Antibody substitutions against a phosphopantetheine-binding protein

Our target was a phosphopantetheine-binding protein from Verrucomicrobium, possibly a single domain of it.

Target sequence: MSLDSVELVLEVEKEFDIFVSDEDASKIFTVGNFRDLIVRSLQEKGMNPNEGEVMQKLRAIVVEQIGVSPDEVTPEADFVRDLGLD

Starting antibody Fv: VH: QVQLVETGGGLVQPGGSLRLSCEASEINFSNSLMTWVRQAPGKGLEWVSLIKTSGSTFLSDSLKGRFTVSRDNSKNTMNLEMNSLRAGDTAVYYCARADVLGGNIFDVWGQGTTVTVSS VL: AIQLTQSPSSLSASVGDRVTITCQATHDIRKRLNWYQQKPGKAPKLLIYDASKLHTGVPSRFSGSGFGTTFTFTISSLQPEDIATYFCHQRYKKILIFGPGTKVEIK

Predicted structure:
């Protein structure tokens, strides 16, 4: 797990006040996978998250962390293959 | 409308220290990715440091151990502490910002503050 | 190491001429390339982002193109106020990388 990947997960945990287990992290390949995990984690806390707002916040974190353009951060974008996260 | 202003430049002897400040107005500073970039006389642009909205910092490898960057979101400021200054640090120092929603687009720059390291 | 190069290092052209500057990256950066203008004694000003998108308020005579490793910046009709140095720029992970610049002068 690269330093950039660890930092990305830590920023998401901080932004959404959630915990991302190593098992869950191992299943995240696309931005949409991460969005869905965040939504599930918030629902498990009894919240009613707006998926669009989660996606907007996740996109901002990804853009700041990796330095890609916002329009590259789609639900289908692969963190490694498409966005260059090592 | 949106402005960044650098201050703290001046003449300093080799081995000396300076603290530069970048003050922002009319921007959402807390959502801004901030950078210091310097330009020696007659030379190109050289990246100095980057500081994320969270306060996490990155410095050019050649400057680690001598320079420290920080931000205070409550004051809309970014600072650059420069220690052990050398002649090669003589430059105009610019601050610039990118809105995190805009990617790596540093669209607002200050006018710069001049640091001269001379004995 | 990741670097940007530019060609030419300088040029002189007449008012109305088409001016073209090339930037090369050492690895594939897709569209992640910006262009800045710096007039003498002034701070850099963003002109083009994401290889080809004009920043707000930038005259349409400025344009950019490219993808991958080779990028082109064009001034379709050089004006006297376009005397400046032009830099390509990209972010690679945590660092910012600038090309060496191309100085544009009027004959």
């Amino acid at each position: 797990m690269s330093l950039d990947s660890v930092e990305l997960v830590l920023e998401v945990e901080k932004e959404f006040d959630i915990f991302v287990s190593d098992e869950d992290a191992s299943k995240i390949f696309t931005v949409g996978n991460f969005r869905d995990l965040i939504v599930r984690s918030l629902q498990e806390k009894g919240m009613n998250p707006n998926e669009g707002e989660v996606m907007q916040k996740l996109r901002a974190i990804v853009v700041e962390q990796i330095g890609v353009s916002p329009d590259e951060v789609t639900p289908e974008a692969d963190f490694v293959r498409d966005l260059g996260l090592d | 409308q949106v402005q960044l202003v650098e201050t703290g430049g001046g003449l300093v002897q080799p081995g000396g220290s300076l603290r530069l400040s970048c003050e922002a107005s009319e921007i959402n500073f807390s959502n801004s990715l901030m950078t210091w970039v310097r330009q020696a006389p007659g030379k190109g642009l050289e990246w100095v440091s980057l500081i994320k909205t969270s306060g996490s910092t990155f410095l050019s490898d050649s400057l680690k151990g001598r320079f420290t960057v920080s931000r205070d979101n409550s004051k809309n400021t970014m600072n650059l502490e420069m220690n052990s200054l050398r002649a090669g640090d003589t430059a105009v120092y610019y601050c610039a910002r990118a809105d995190v929603l805009g990617g790596n687009i540093f669209d607002v720059w200050g006018q710069g503050t001049t640091v001269t390291v001379s004995s | 190491a990741i670097q940007l190069t530019q060609s030419p290092s300088s040029l002189s052209a007449s008012v109305g001429d088409r001016v073209t500057i090339t930037c090369q990256a050492t690895h594939d950066i897709r569209k992640r390339l910006n262009w800045y203008q710096q007039k003498p004694g002034k701070a850099p000003k963003l002109l083009i982002y994401d290889a080809s998108k004009l920043h707000t308020g930038v005259p349409s005579r400025f344009s950019g193109s490219g993808f991958g490793t080779t990028f082109t910046f064009t001034i379709s009709s050089l004006q006297p106020e376009d005397i400046a140095t032009y830099f390509c720029h990209q972010r690679y992970k945590k660092i910012l990388i600038f090309g060496p610049g191309t100085k544009v002068e009027i004959k």

The site was largely acidic. Target helices supplied D4, E11, E64, D71, E72 and D82, along with nonpolar V63, I66 and P70, while loops supplied G67, V68, S69, G84 and D86. Antibody residues are labelled heavy or light and numbered sequentially along each chain; unlabelled residues belong to the target.

All structures and binding changes here came from computation, not laboratory measurement. Each trial was built on, and compared with, the best design so far, called the parent.

Trial 1. We begin with heavy G102R + heavy G103R + light R30G + light D50G. Both glycines had grazed P70, light R30 had hydrogen-bonded to the R81 backbone, and light D50 to S69. The set was expected to lower affinity sharply, and no reliable binding mode emerged. Long arginines may have crowded a mostly nonpolar patch, though the lost hydrogen bonds could also have mattered.

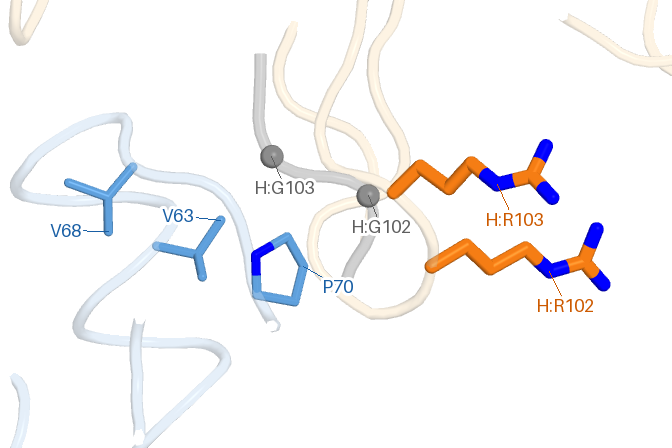
Heavy G102R + heavy G103R overlaid on the parent's pose near V63, V68 and P70, with old side chains gray, new ones orange and target residues blue. Here and below, any dashes link polar atoms that lie close in one sampled model; the text goes by what most predictions agree on, which may be fewer bonds.

Trial 2. Light R30K + light R32K replaced the arginines that bound the R81 backbone and formed a salt bridge with E72, respectively. The predicted effect on affinity was detrimental, and the antibody's placement became uncertain. Since lysine kept the charge, arginine's reach or broader hydrogen bonding probably mattered at one or both positions.

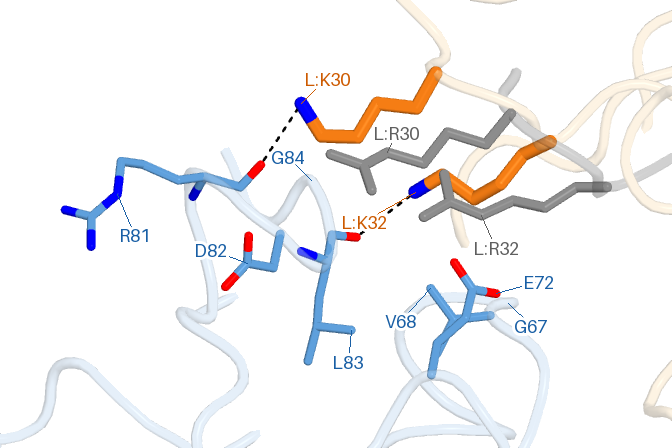
Light R30K + light R32K near E72, R81 and D82.

Trial 3. Next came heavy K52E + heavy V100K + light K31H + light K93H. The three lysines had paired with E11, D71 and D86, respectively, and the valine had rested against E64. With these substitutions, the binder likely ranked alongside the parent, which was retained. Those salt bridges vanished, but heavy K100 still lay against E64, light H31 leaned on E72, and light H93 made a backbone hydrogen bond with I66. Such contacts may have compensated, suggesting that these bridges were replaceable.

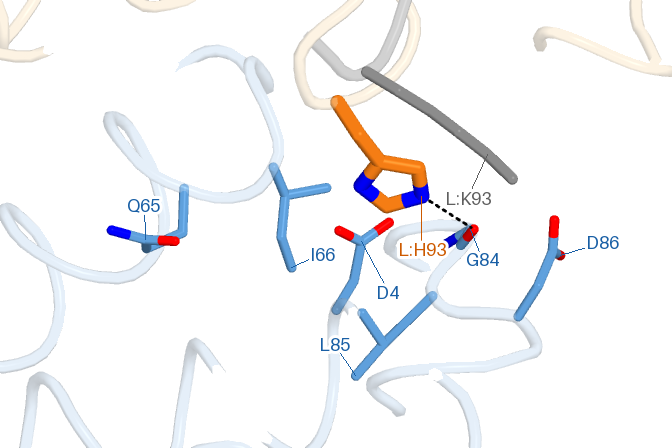
Light K93H near D4, I66 and D86.

Trial 4. In heavy S54E + heavy L101I + heavy G103Y + light R32T, the old heavy residues had only brushed the target: the serine at E11 and K14, the other two around P70. Light R32 had paired with E72. Affinity was expected to fall steeply, and the complex could not be modelled with confidence. Glutamate near E11, a bulky tyrosine and the missing salt bridge were all plausible causes.

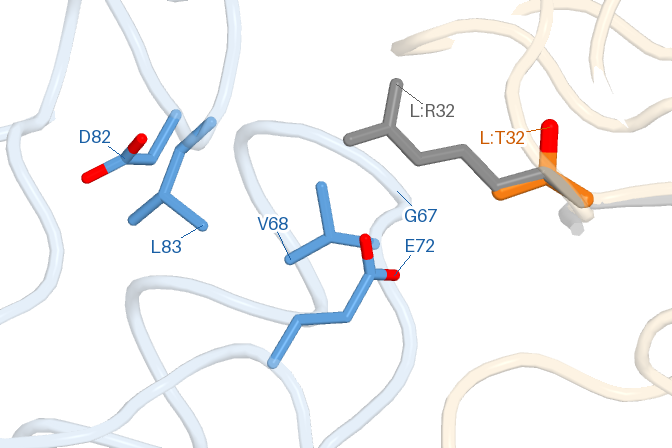
Light R32T overlaid on the parent's pose near V68, E72 and D82.

Trial 5. Heavy L33F + heavy L101Y + heavy G103P altered residues lying loosely against E64, A60 and V63, respectively. The computed effect on binding was unfavorable, with no dependable pose. The aromatic rings may have lacked room, or proline may have distorted CDR-H3, the third heavy-chain binding loop.

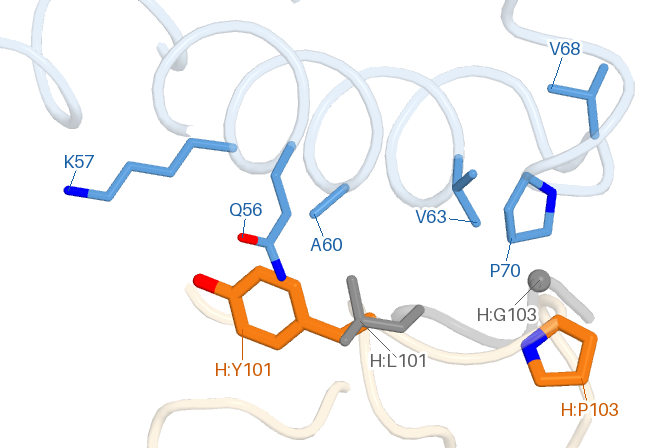
Heavy L101Y + heavy G103P near A60, V63 and P70.

Trial 6. Then came heavy K52M + heavy V100Y + heavy N104K + light K31P. Heavy K52 had engaged E11, E64 and Q65, heavy V100 had touched E64, heavy N104 had bound the G67 backbone, and light K31 had paired with D71. This binder likely ranked far below the parent, and its position was unresolved. Both lysines had been replaced without predicted cost in trial 3, so the particular replacements or the other substitutions seemed likelier causes than lost charge.

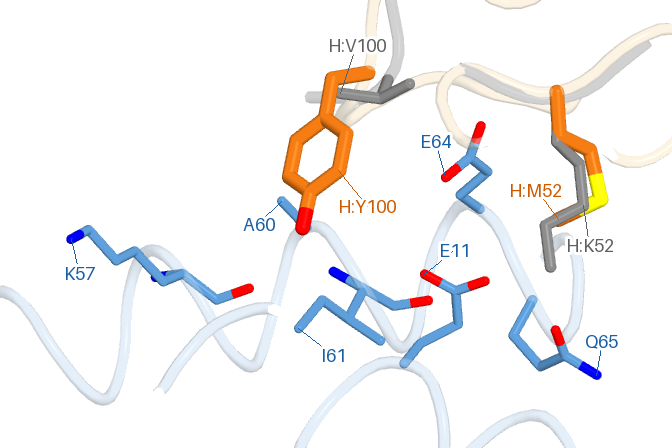
Heavy K52M + heavy V100Y overlaid on the parent's pose near E11, E64 and Q65.

Trial 7. Heavy L33F + heavy S54G changed a leucine that skimmed E64 and a serine at the edge of E11 and K14. The pair was expected to weaken binding greatly, and no trustworthy complex resulted. Such faint contacts did not explain the loss, though heavy L33F had now appeared in two setbacks.

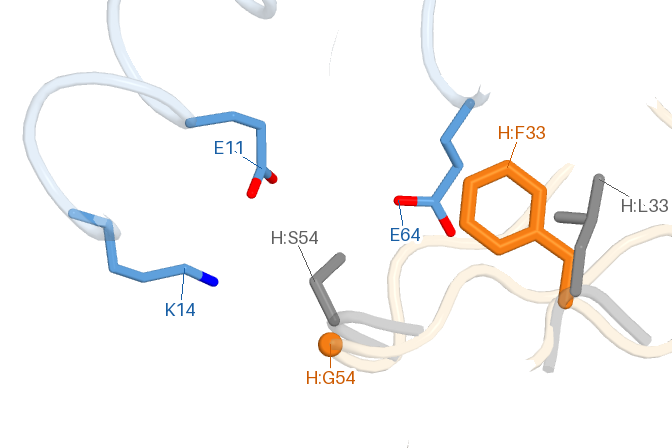
Heavy L33F + heavy S54G overlaid on the parent's pose near E11, K14 and E64.

Trial 8. Heavy T53V + light R32E replaced a threonine hydrogen-bonded to E64 and the arginine paired with E72. The predicted effect on affinity was strongly detrimental, leaving the pose undetermined. Valine lacked threonine's hydroxyl, and glutamate would have faced another acid; either could have been responsible.

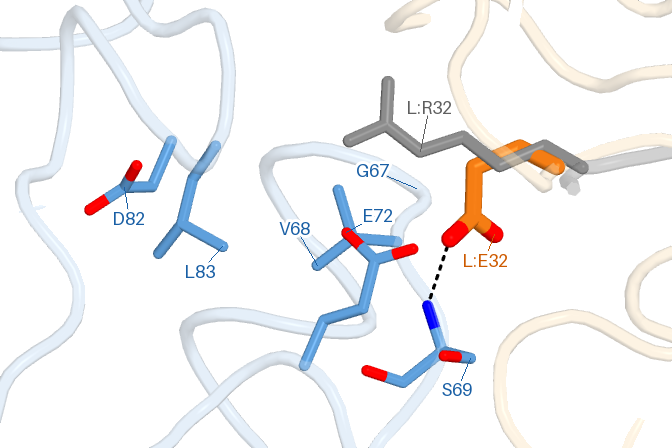
Light R32E near E72 and D82.

Trial 9. Heavy S54Y + light R32F revisited the serine bordering E11 and the arginine bridging to E72. With these aromatics, the binder likely fell well below the parent, without a credible docking arrangement. Large rings may have suited this charged surface poorly, though their separate effects remained unknown.

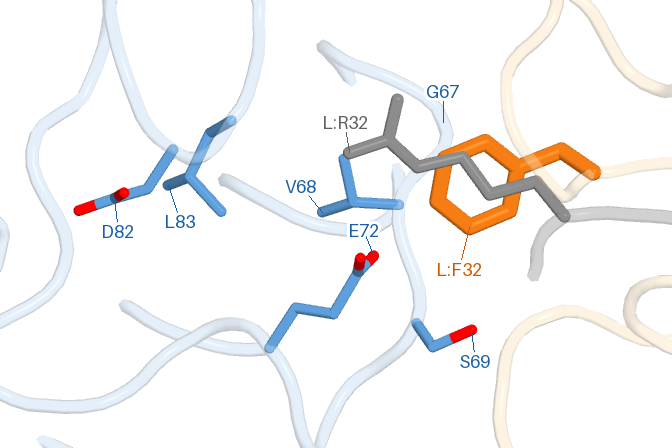
Light R32F near V68, E72 and D82.

Trial 10. In heavy N104W + light K31H + light R32N, the asparagine had bound the G67 backbone, the lysine D71 and the arginine E72. The combination was expected to leave affinity about intact, and the parent stayed. The pose shifted: heavy W104 lay against I66 and G67 and hydrogen-bonded to the E64 backbone, light H31 bonded to E72, and light N32 to the S69 backbone. Light R32 thus seemed replaceable when other polar contacts took over.

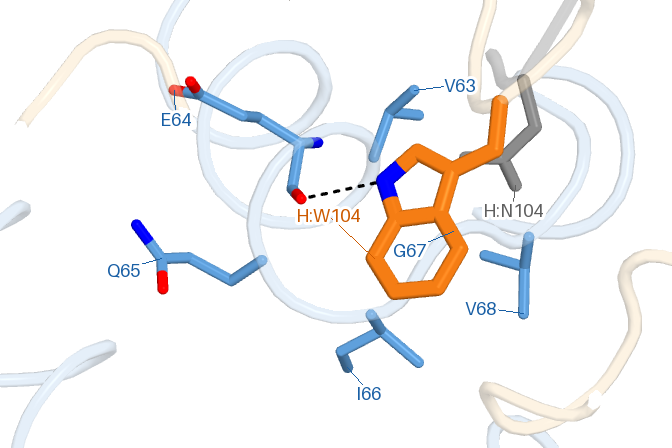
Heavy N104W near E64, I66 and G67.

Trial 11. Next was heavy V100I + heavy G102T + heavy G103L + light K93R. The valine had rested on E64, the glycines had grazed P70, and the lysine had paired with D86. The predicted effect on affinity was beneficial, and this became the parent. Heavy I100 stayed on E64, while heavy T102 and L103 touched the target only lightly. Light R93 formed a salt bridge with D4, lay against I66 and hydrogen-bonded to the G84 backbone. Heavy N104 moved its hydrogen bond from the G67 backbone to that of V63. Arginine's combined packing and polar contacts offered a plausible explanation, but no variant isolated it.

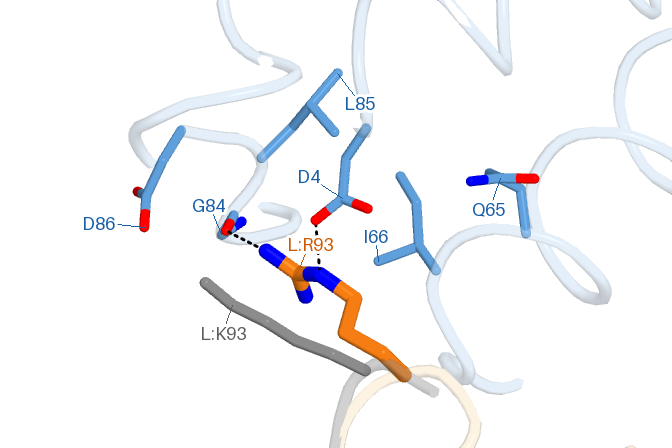
Light K93R near D4, I66, G84 and D86.

Trial 12. Light I29F + light K31H changed an isoleucine with no steady target contact and a lysine that by now merely leaned on E72. With this pair, the binder likely ranked above the parent, and both were carried forward. Light F29 brushed I66, G67, V68 and L83, light H31 hydrogen-bonded to E72, and light R30 regained its bond to the R81 backbone. The loop may have seated better, although the histidine had also appeared in two trials with no predicted gain.

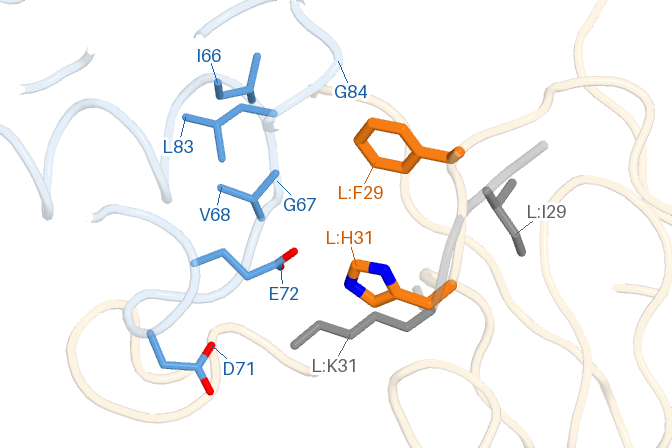
Light I29F + light K31H near I66, V68, E72 and L83.

Trial 13. Heavy L103F + heavy N104Q enlarged a leucine skirting S69 and P70 and an asparagine bonded to the V63 and V68 backbones. This was expected to reduce affinity severely, and no convincing pose remained. Glutamine's extra length may have misplaced the amide, or the ring may have fitted poorly, echoing the tyrosine in trial 4.

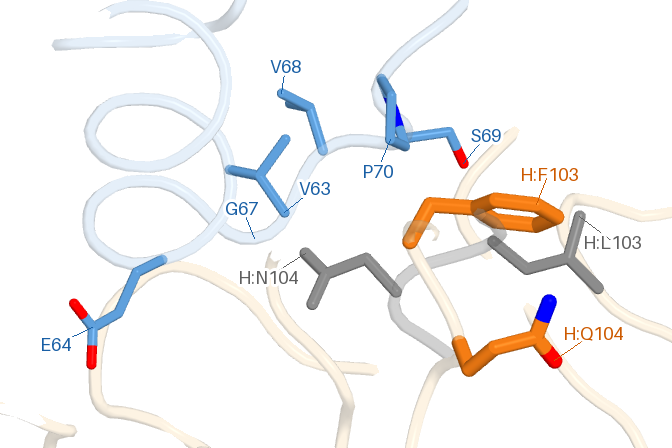
Heavy L103F + heavy N104Q near V63, V68 and P70.

Trial 14. Heavy N104D + light R93H replaced that same asparagine and the arginine engaging D4, I66 and G84. The computed effect on affinity was very harmful, with the binding mode unsettled. Aspartate could not donate hydrogen bonds to backbone carbonyls. Histidine, though tolerated in trial 3, probably could not reproduce arginine's contacts.

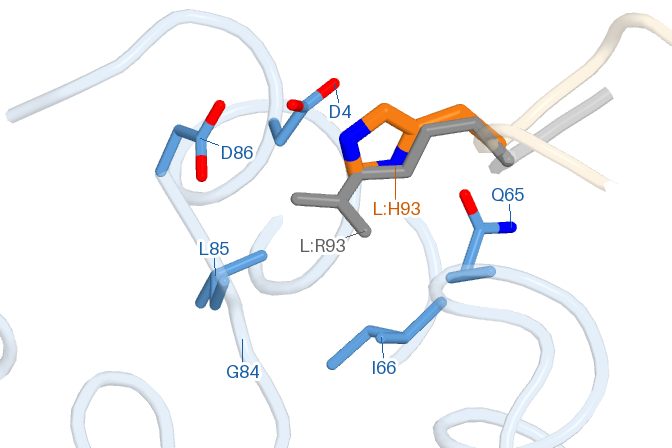
Light R93H near D4, I66 and G84.

Trial 15. Heavy N28T + heavy S56D + heavy T57P changed residues with no consistent target contact. The resulting binder likely outranked the parent and took its place. Heavy T28 and P57 still made no steady contact, and heavy D56 sat near the like-charged E11. The contacts did not explain the gain; an effect on loop shape was one possibility.

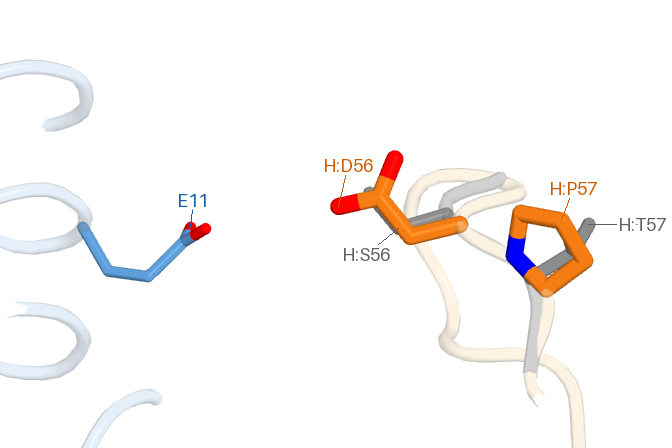
Heavy S56D + heavy T57P near E11.

Trial 16. Heavy K52P + heavy N104L + light R91K + light R93M replaced the lysine paired with E11, the asparagine bonded to V63 and V68, the arginine bonded to the E64 backbone, and the arginine paired with D4. Affinity was expected to drop heavily, and the antibody could not be placed reliably. Stripping several polar contacts at once probably contributed.

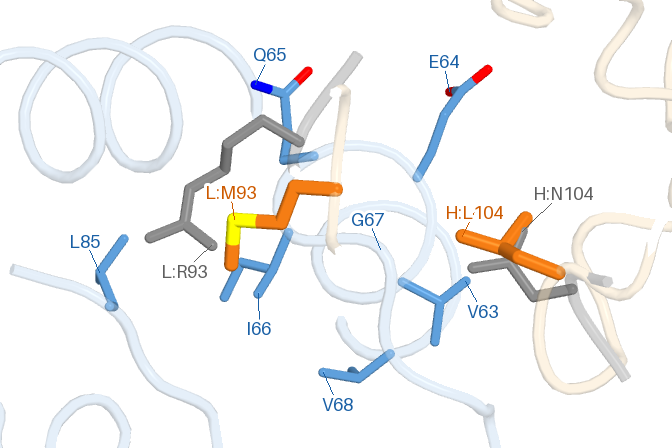
Heavy N104L + light R93M overlaid on the parent's pose near V63, I66 and V68.

The best design came from trial 15. It carried heavy N28T + S56D + T57P + V100I + G102T + G103L and light I29F + K31H + K93R, had a confidently modelled interface, and was predicted to bind far better than the start.

Final antibody Fv: VH: QVQLVETGGGLVQPGGSLRLSCEASEITFSNSLMTWVRQAPGKGLEWVSLIKTSGDPFLSDSLKGRFTVSRDNSKNTMNLEMNSLRAGDTAVYYCARADILTLNIFDVWGQGTTVTVSS VL: AIQLTQSPSSLSASVGDRVTITCQATHDFRHRLNWYQQKPGKAPKLLIYDASKLHTGVPSRFSGSGFGTTFTFTISSLQPEDIATYFCHQRYRKILIFGPGTKVEIK

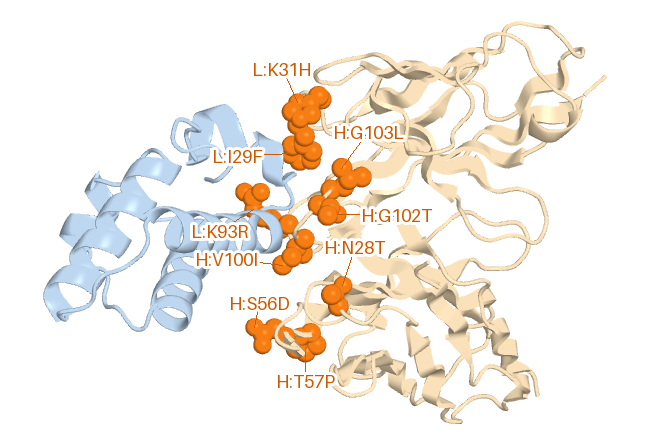
The final complex, with the target pale blue, the antibody pale orange and side chains differing from the start as orange spheres.

So what did this target want? The predictions favored hydrogen-bond donors and positive side chains placed to meet its acids and exposed backbone. In the light chain, these were R93 at D4, I66 and G84; R30 and R32 around R81, D82 and E72; H31 at E72; K53 at D71; and R91 at the E64 backbone. In the heavy chain, K52 met E11 and Q65, T53 bonded to E64, and N104 bound the V63 and V68 backbones. Aliphatic heavy I100 and L103 and aromatic light F29 accompanied predicted gains.

The predictions disfavored combinations that put aromatics at heavy 33, 100, 101 or 103, altered heavy S54, or removed polar contacts without replacing them. Adding positive charge was not enough, and some salt bridges could be traded away. Because substitutions always came in groups, every single-position preference remained an inference.